# Shaping an antibody against ThiS

ThiS is a small bacterial sulfur carrier protein involved in thiamine biosynthesis.

Target sequence: MRIELNDEAMQCVEGVSAAQLLAQLKLDRPGTALAVNQTILPRSQWPDYTLQEGDSLLLFQVIAGG

The binder is an antibody Fv, numbered sequentially along each chain.

Starting design: VH: EVQLVQSGAEVKKPGESLKISCKGSGYRFSHARVGWVRQMPGKGLEWMGDIFAFIDESYYSEKFKVQVTISADKSISTAYLQWSSLKASDTAMYYCARHLSADIFAFDYWGQGTLVTVSS VL: DIVMTQTPLSLSVTPGQPASISCRSSQSLVDDDGDILLHWYLQKPGQSPQLLIYEGSNRFEGVPDRFSGSGSGTDFTLKISRVEAEDVGVYYCMQTIQSPRTFGQGTKVEIK

Here is the predicted structure of the unmutated complex.
Amino acid sequence: MRIELNDEAMQCVEGVSAAQLLAQLKLDRPGTALAVNQTILPRSQWPDYTLQEGDSLLLFQVIAGG
Amino acid sequence: EVQLVQSGAEVKKPGESLKISCKGSGYRFSHARVGWVRQMPGKGLEWMGDIFAFIDESYYSEKFKVQVTISADKSISTAYLQWSSLKASDTAMYYCARHLSADIFAFDYWGQGTLVTVSS
Amino acid sequence: DIVMTQTPLSLSVTPGQPASISCRSSQSLVDDDGDILLHWYLQKPGQSPQLLIYEGSNRFEGVPDRFSGSGSGTDFTLKISRVEAEDVGVYYCMQTIQSPRTFGQGTKVEIK
Repeated sequence: MRIELNDEAMQCVEGVSAAQLLAQLKLDRPGTALAVNQTILPRSQWPDYTLQEGDSLLLFQVIAGG
Repeated sequence: EVQLVQSGAEVKKPGESLKISCKGSGYRFSHARVGWVRQMPGKGLEWMGDIFAFIDESYYSEKFKVQVTISADKSISTAYLQWSSLKASDTAMYYCARHLSADIFAFDYWGQGTLVTVSS
Repeated sequence: DIVMTQTPLSLSVTPGQPASISCRSSQSLVDDDGDILLHWYLQKPGQSPQLLIYEGSNRFEGVPDRFSGSGSGTDFTLKISRVEAEDVGVYYCMQTIQSPRTFGQGTKVEIK
């Protein structure tokens, strides 16, 4: 299954959740936010979101005041 | 290639408004943060703030928070720095710069600068 | 605010000789993941700043390998192994561990 993470194409297994992928890549650090297809996915929903073919993931740090 | 192109030099009087622009190309504008950096004549660099166009959120240095507005128009890949009432002390070079990534806040590409001169 | 102190403020170097610039922060620049949130820029005369080193020691693409960054905690160093005429300008360190992001006051490097 092909997805994008921070504008880079990658392969992942079908049926993987957002939480599983980010943990696998060691990218699930505190203060990190995720958007899937231009929509913020709350951290509490990462375990329940199954990645889809062609999903565009944007991972970024959220720090108060910049 | 990645480029940031800023609007041209400005000569203004105190009390006037001003909006300067920074157009990004060669990358996904909404996926990167753009910051504004002031350099007063003969002085060093000062971070003013940045914007993450993806979530339309602006972050400000406390020093500049009430003096300027930082905004973006994703449809034309352009960030803005705006004053409602300029002061002579706003005379400076203003740079826009892109963050290296959504996670790394070093400035990798810089605009050419916009010289703003405010004098009575 | 994190105060960034550069030394020296001015440096005159014979071409081909090494140069070393120090940056000291008022607080640690190492985050919880162990990343060093300290970056180095060069502003050549009449030009915009350009990135040299990010996150302590990573050279940005296209930056010659005579530039290296080192240090951790509150003490950081930029080294130029052999200064060339094109290295003239003002060098700045910058921290991004907290808001406001702050720069050092700059180190002017000249050829003598």

The site combines the target's L58–Q61 strand, its C-terminal tail and neighboring residues, including D7, R29 and Q38. All structures and outcomes here are computed predictions, not measurements. Each candidate is made from, and compared with, the best variant so far, called the working design.

## 1. Heavy-chain R28->S and light-chain R101->S

The candidate replaces two arginines with serine: heavy-chain R28->S in CDR-H1 and light-chain R101->S in CDR-L3. The starting design cannot be placed reliably on ThiS, so their contacts are unknown.

Predicted binding is essentially unchanged. The placement stays uncertain, and the start remains the working design.

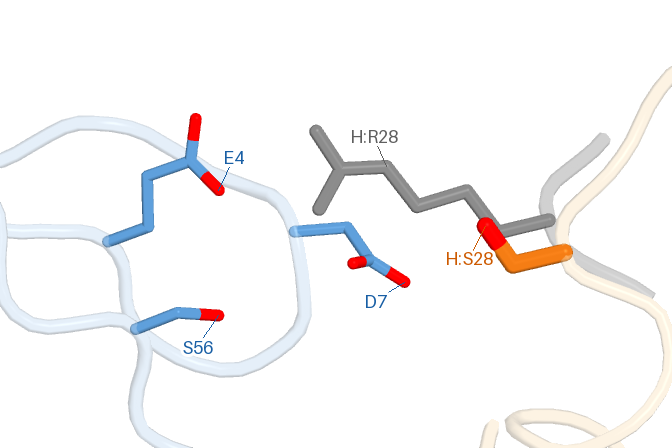
Heavy-chain R28->S is shown with target E4, D7 and S56, with the old side chain in gray, the new in orange and the target residues in blue. Here and below, any dashes link polar atoms that lie close in one sampled model; the description keeps to bonds found in a majority of the models.

## 2. Heavy-chain Y59->F

Heavy-chain Y59->F removes the hydroxyl from a CDR-H2 tyrosine whose partners are also unknown.

The mutation is predicted to be neutral and is not kept. There is still no dependable interface to interpret.

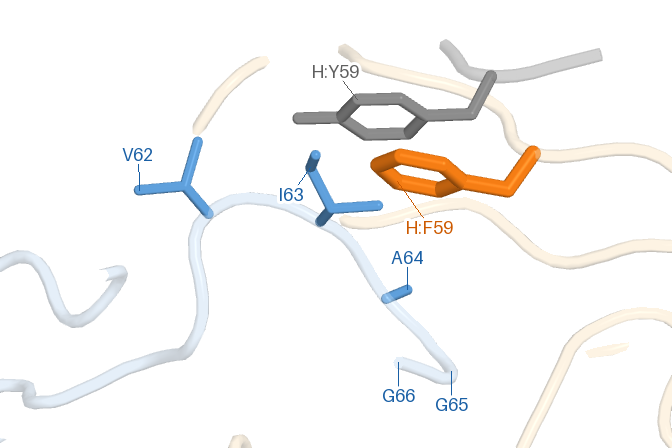
Heavy-chain Y59->F appears with target V62 through G66.

## 3. Heavy-chain F52->S and light-chain D33->M

Heavy-chain F52->S removes a ring from CDR-H2, while light-chain D33->M removes a charge from CDR-L1. Neither original residue has established contacts.

Predicted binding is reduced, and both mutations are dropped. Without a trustworthy pose, the cause remains open.

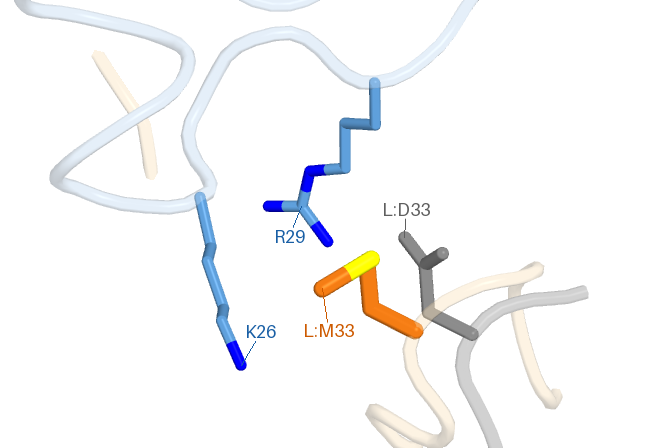
Light-chain D33->M is shown with target K26 and R29.

## 4. Substitutions in CDR-H1, H2 and L3

Heavy-chain R28->I and H31->V in CDR-H1 join heavy-chain F54->I in CDR-H2 and light-chain S99->Y in CDR-L3. What the old residues touch is unresolved.

The predicted effect is negative, so the working design stands. No reliable contacts explain the decline.

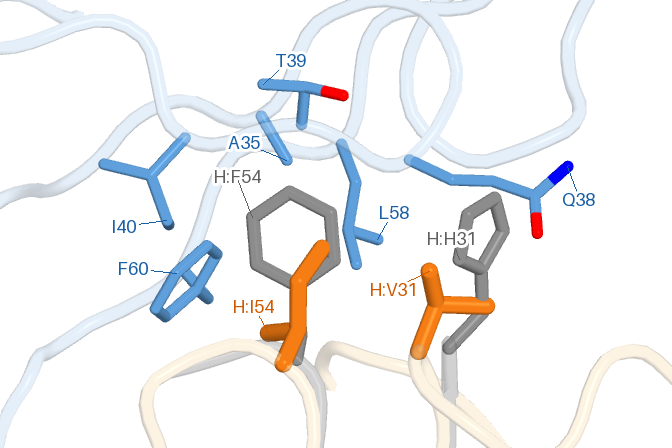
Heavy-chain F54->I and H31->V appear with target A35, Q38, L58 and F60, with the old binder laid onto the new pose.

## 5. Heavy-chain D103->L and light-chain D33->F

Two aspartates with unknown partners become hydrophobic: heavy-chain D103->L in CDR-H3 and light-chain D33->F in CDR-L1.

Predicted binding is greatly improved, and this becomes the working design. The antibody now has a credible pose, with heavy-chain L103 against target L59 and F60, and light-chain F33 against target R29 and P30. These surfaces probably suit nonpolar groups better than carboxylates, which are costly to strip of water. Neither mutation can be credited alone.

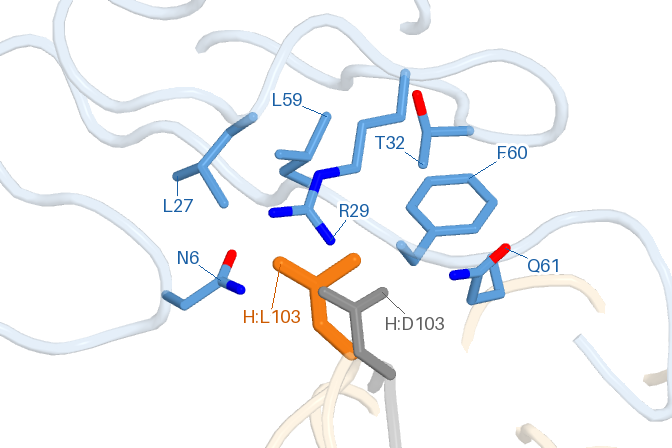
Heavy-chain D103->L is shown with target residues including L27, L59, F60 and Q61.

## 6. Substitutions in the heavy-chain loops and CDR-L3

This candidate combines heavy-chain H31->A, F54->L and A102->G with light-chain I97->L. On the heavy chain, H31 hydrogen-bonds to target D7 and touches L58, F54 covers target A35, Q38, L58 and F60, and A102 meets target F60. Light-chain I97 only grazes target G65 and G66.

The set is predicted to be strongly deleterious and is discarded. Heavy-chain A31 loses target D7, L54 loses target A35 and L58, and G102 loses target F60 while keeping a backbone hydrogen bond to Q61. Heavy-chain R28 also gives up salt bridges to target E4 and D7. The smaller side chains probably leave the interface underfilled.

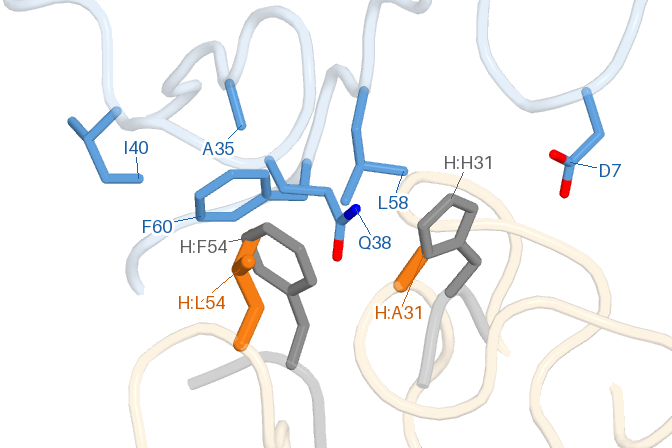
Heavy-chain F54->L and H31->A appear with target D7, A35, Q38, L58 and F60.

## 7. Light-chain F33->Y

Light-chain F33->Y adds a hydroxyl to the ring resting on target R29 and P30.

The change is predicted to be tolerated, with no clear gain, so phenylalanine stays. Tyrosine touches the same residues, suggesting that the ring matters more than the hydroxyl.

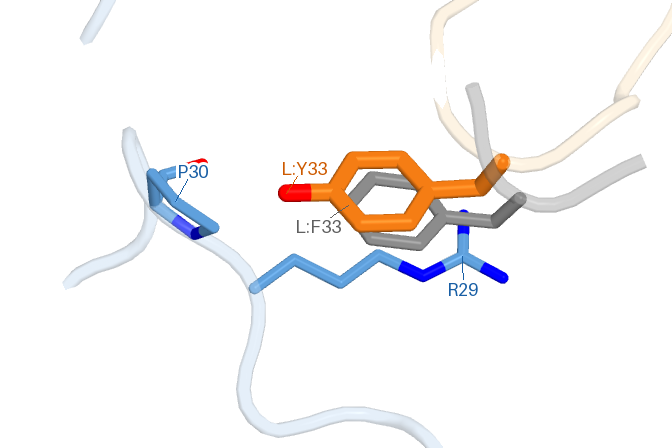
Light-chain F33->Y is shown with target R29 and P30.

## 8. Heavy-chain F54->G and Y59->V

Heavy-chain F54->G deletes the side chain spanning target A35, Q38, L58 and F60. Heavy-chain Y59->V shortens one that touches target A64.

Predicted binding is reduced, and neither mutation is retained. Glycine makes no lasting contact, while valine meets target I63. Nearby binder residues pick up contacts, but these apparently do not make up for the missing rings.

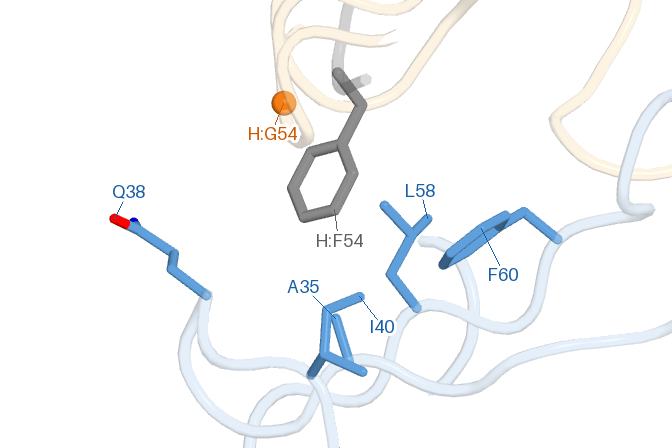
Heavy-chain F54->G appears with target A35, Q38, I40, L58 and F60.

## 9. Heavy-chain F52->M and light-chain D31->M

Heavy-chain F52->M replaces a ring lying against target F60. Light-chain D31->M replaces a CDR-L1 aspartate that brushes target R29.

The predicted effect is strongly negative, and the pair is set aside. Heavy-chain M52 reaches target L58 and F60, but light-chain M31 finds no stable partner. The pose shifts and heavy-chain F54 loses target F60, so disturbed aromatic packing is a plausible cause.

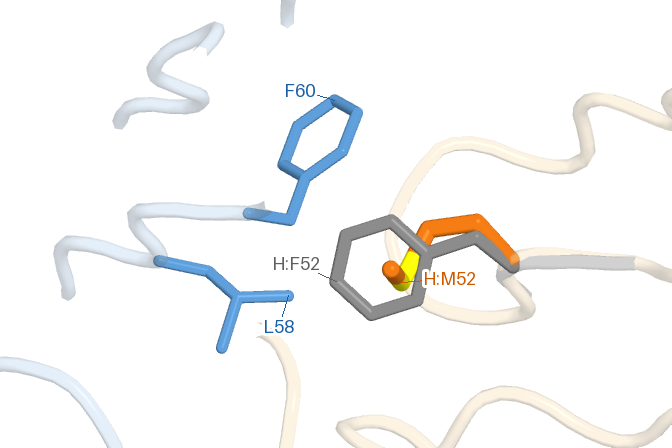
Heavy-chain F52->M is shown with target L58 and F60, with the old binder laid onto the new pose.

## 10. Heavy-chain A32->H

Heavy-chain A32->H enlarges a CDR-H1 residue that has no consistent contact with ThiS.

The mutation is predicted to be beneficial and enters the working design. Histidine only skims target D7, which hardly explains the gain. An effect on loop shape is possible.

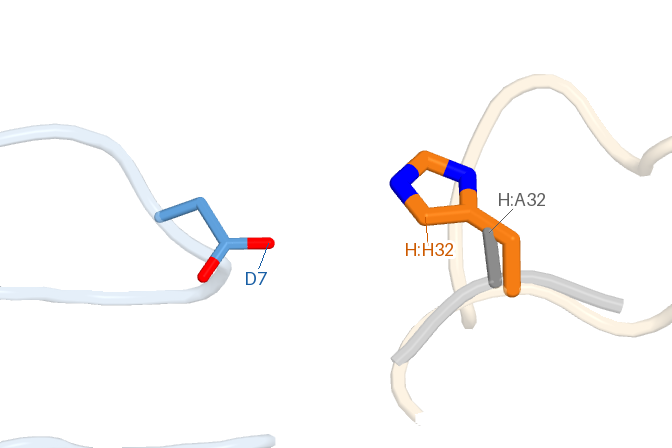
Heavy-chain A32->H appears with target D7.

## 11. Heavy-chain A102->L and L103->V

Heavy-chain A102->L and L103->V redistribute bulk within CDR-H3. The alanine touches target F60 and shares a backbone hydrogen bond with Q61, while the leucine rests on target L59 and F60.

Predicted binding is sharply reduced, leaving the working design as it is. Heavy-chain L102 keeps the hydrogen bond and reaches target L58 through F60, but V103 makes only glancing contact. Heavy-chain F54 loses target F60, and light-chain Q98 loses its backbone bond to target G65. Crowding at 102, underfilling at 103 or both may be responsible.

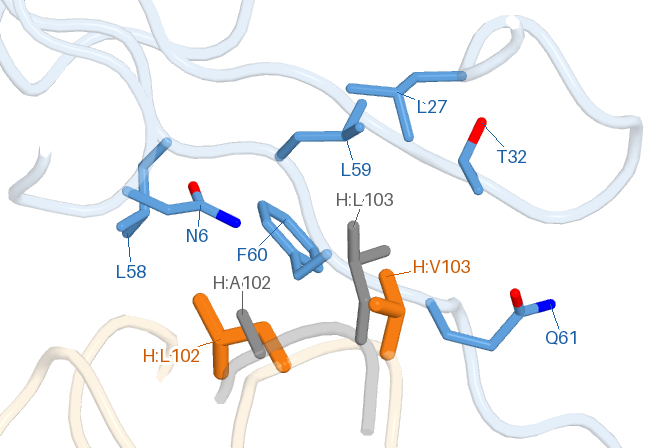
Heavy-chain A102->L and L103->V are shown with target residues including L58 through Q61.

## 12. Substitutions in CDR-H2, H3 and L3

Heavy-chain S58->T and L103->Y accompany light-chain S99->G and R101->F. Heavy-chain S58 has no regular partner, and L103 sits on target L59 and F60. Both light-chain residues lightly brush the target's tail.

The combination is predicted to be advantageous, and all four mutations are carried forward. Heavy-chain Y103 keeps leucine's partners and adds target N6, L27 and Q61, while T58 stays uninvolved. Light-chain G99 forms a backbone hydrogen bond with target A64. Light-chain F101 closes around target I63 together with heavy-chain W47 and D50. Fuller packing of strand and tail likely helps, though the individual contributions cannot be separated.

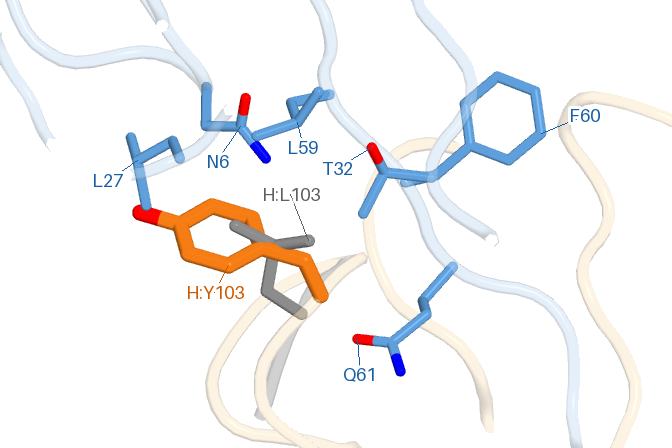
Heavy-chain L103->Y appears with target N6, L27, T32 and L59 through Q61.

## 13. Heavy-chain H31->R

Heavy-chain H31->R puts a longer, positive side chain where histidine hydrogen-bonds to target D7 and leans on D7 and L58.

This is predicted to be severely damaging, so histidine stays. Arginine forms a salt bridge with target D7 and still touches L58. However, heavy-chain W47, F54 and Y103 lose target I63, F60 and N6, respectively. Accommodating arginine seems to cost more than the charge pair returns.

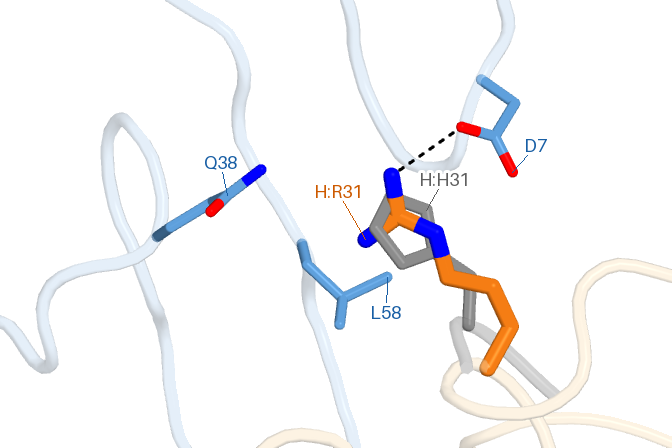
Heavy-chain H31->R is shown with target D7, Q38 and L58.

## 14. Heavy-chain Y59->F and A102->Y

Heavy-chain Y59->F alters a ring that now touches target I63. Heavy-chain A102->Y enlarges the small side chain beside target F60.

Predicted binding is greatly reduced, and both mutations are rejected. Heavy-chain F59 keeps its partner, while Y102 adds target N6, L58 and a hydrogen bond to D7. Yet heavy-chain F54 loses target F60, and W47 loses target I63. The parallel with candidate 11 points to excess bulk at 102, although neither candidate isolates it.

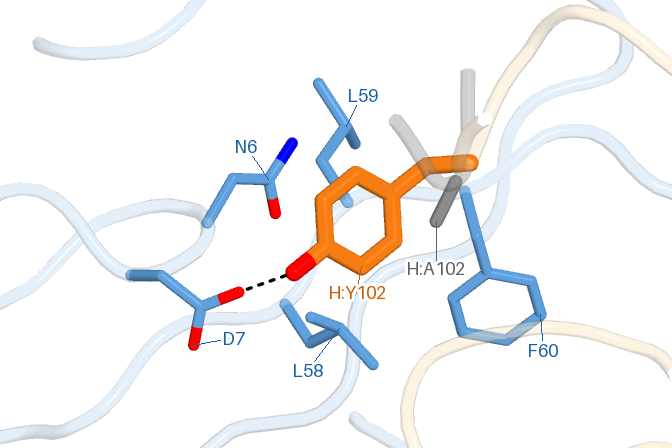
Heavy-chain A102->Y appears with target N6, D7 and L58 through F60.

## 15. Substitutions in CDR-H1, H2 and L1

Heavy-chain R33->K, F52->P and I55->T come with light-chain F33->L. Heavy-chain R33 hydrogen-bonds to the backbone of target Q61, while F52 and I55 both touch target F60. Light-chain F33 lies on target R29 and P30.

The predicted effect is strongly negative, and none of the mutations is kept. The antibody can no longer be placed reliably, so its new contacts are unknown. Disturbing several anchors at once may be the cause.

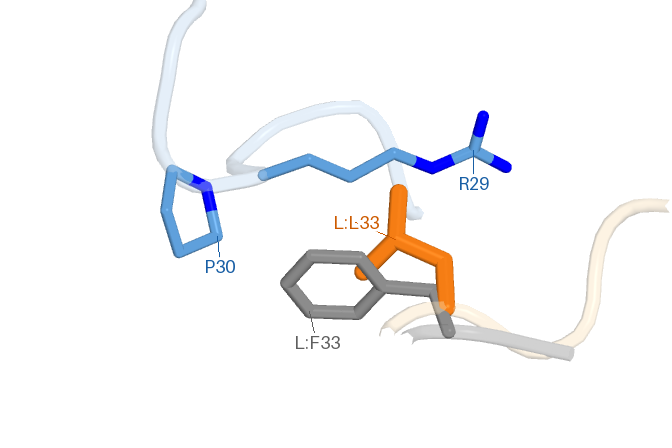
Light-chain F33->L is shown with target R29 and P30, with the variant laid onto the earlier design's pose.

## What ThiS wants from a binder

Candidate 12 is the best of the series, with a confidently modelled interface and predicted binding greatly improved over the start. It carries heavy-chain A32->H, S58->T and D103->Y, plus light-chain D33->F, S99->G and R101->F.

Final design: VH: EVQLVQSGAEVKKPGESLKISCKGSGYRFSHHRVGWVRQMPGKGLEWMGDIFAFIDETYYSEKFKVQVTISADKSISTAYLQWSSLKASDTAMYYCARHLSAYIFAFDYWGQGTLVTVSS VL: DIVMTQTPLSLSVTPGQPASISCRSSQSLVDDFGDILLHWYLQKPGQSPQLLIYEGSNRFEGVPDRFSGSGSGTDFTLKISRVEAEDVGVYYCMQTIQGPFTFGQGTKVEIK

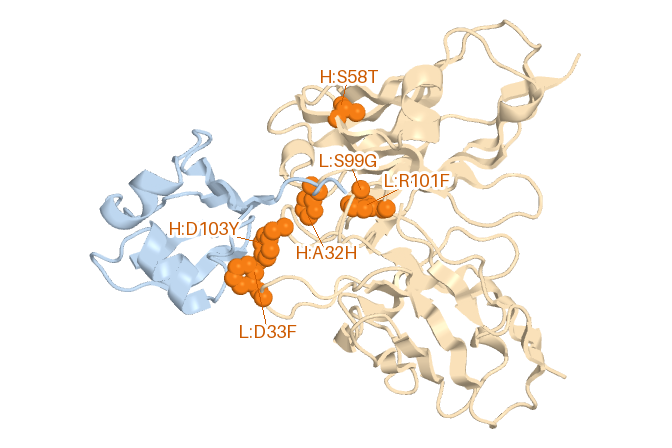
The final complex shows ThiS in pale blue and the antibody in pale orange, with side chains that differ from the start as orange spheres.

The predictions favor a hydrophobic, largely aromatic cluster around target F60, built from heavy-chain F52, F54, I55 and Y103. Alanine appears to suit heavy-chain 102, touching that ring while its backbone pairs with target Q61. At the tail, the favored design surrounds target I63 with heavy-chain W47, D50, Y59 and F105 and light-chain F101, and bonds light-chain G99 to the backbone of target A64.

Near target D7, the predictions favor histidines at heavy-chain 31 and 32, alongside a salt bridge from heavy-chain R28. At target R29 and P30, they favor an aromatic ring at light-chain 33, with light-chain D35 pairing with the arginine.

They disfavor arginine at heavy-chain 31, along with combinations that remove the rings at heavy-chain 52 or 54, enlarge 102, or leave 103 short or acidic. An added contact is no guarantee of a gain: several candidates make new ones while separating heavy-chain F54 from target F60, and each is predicted to bind far worse.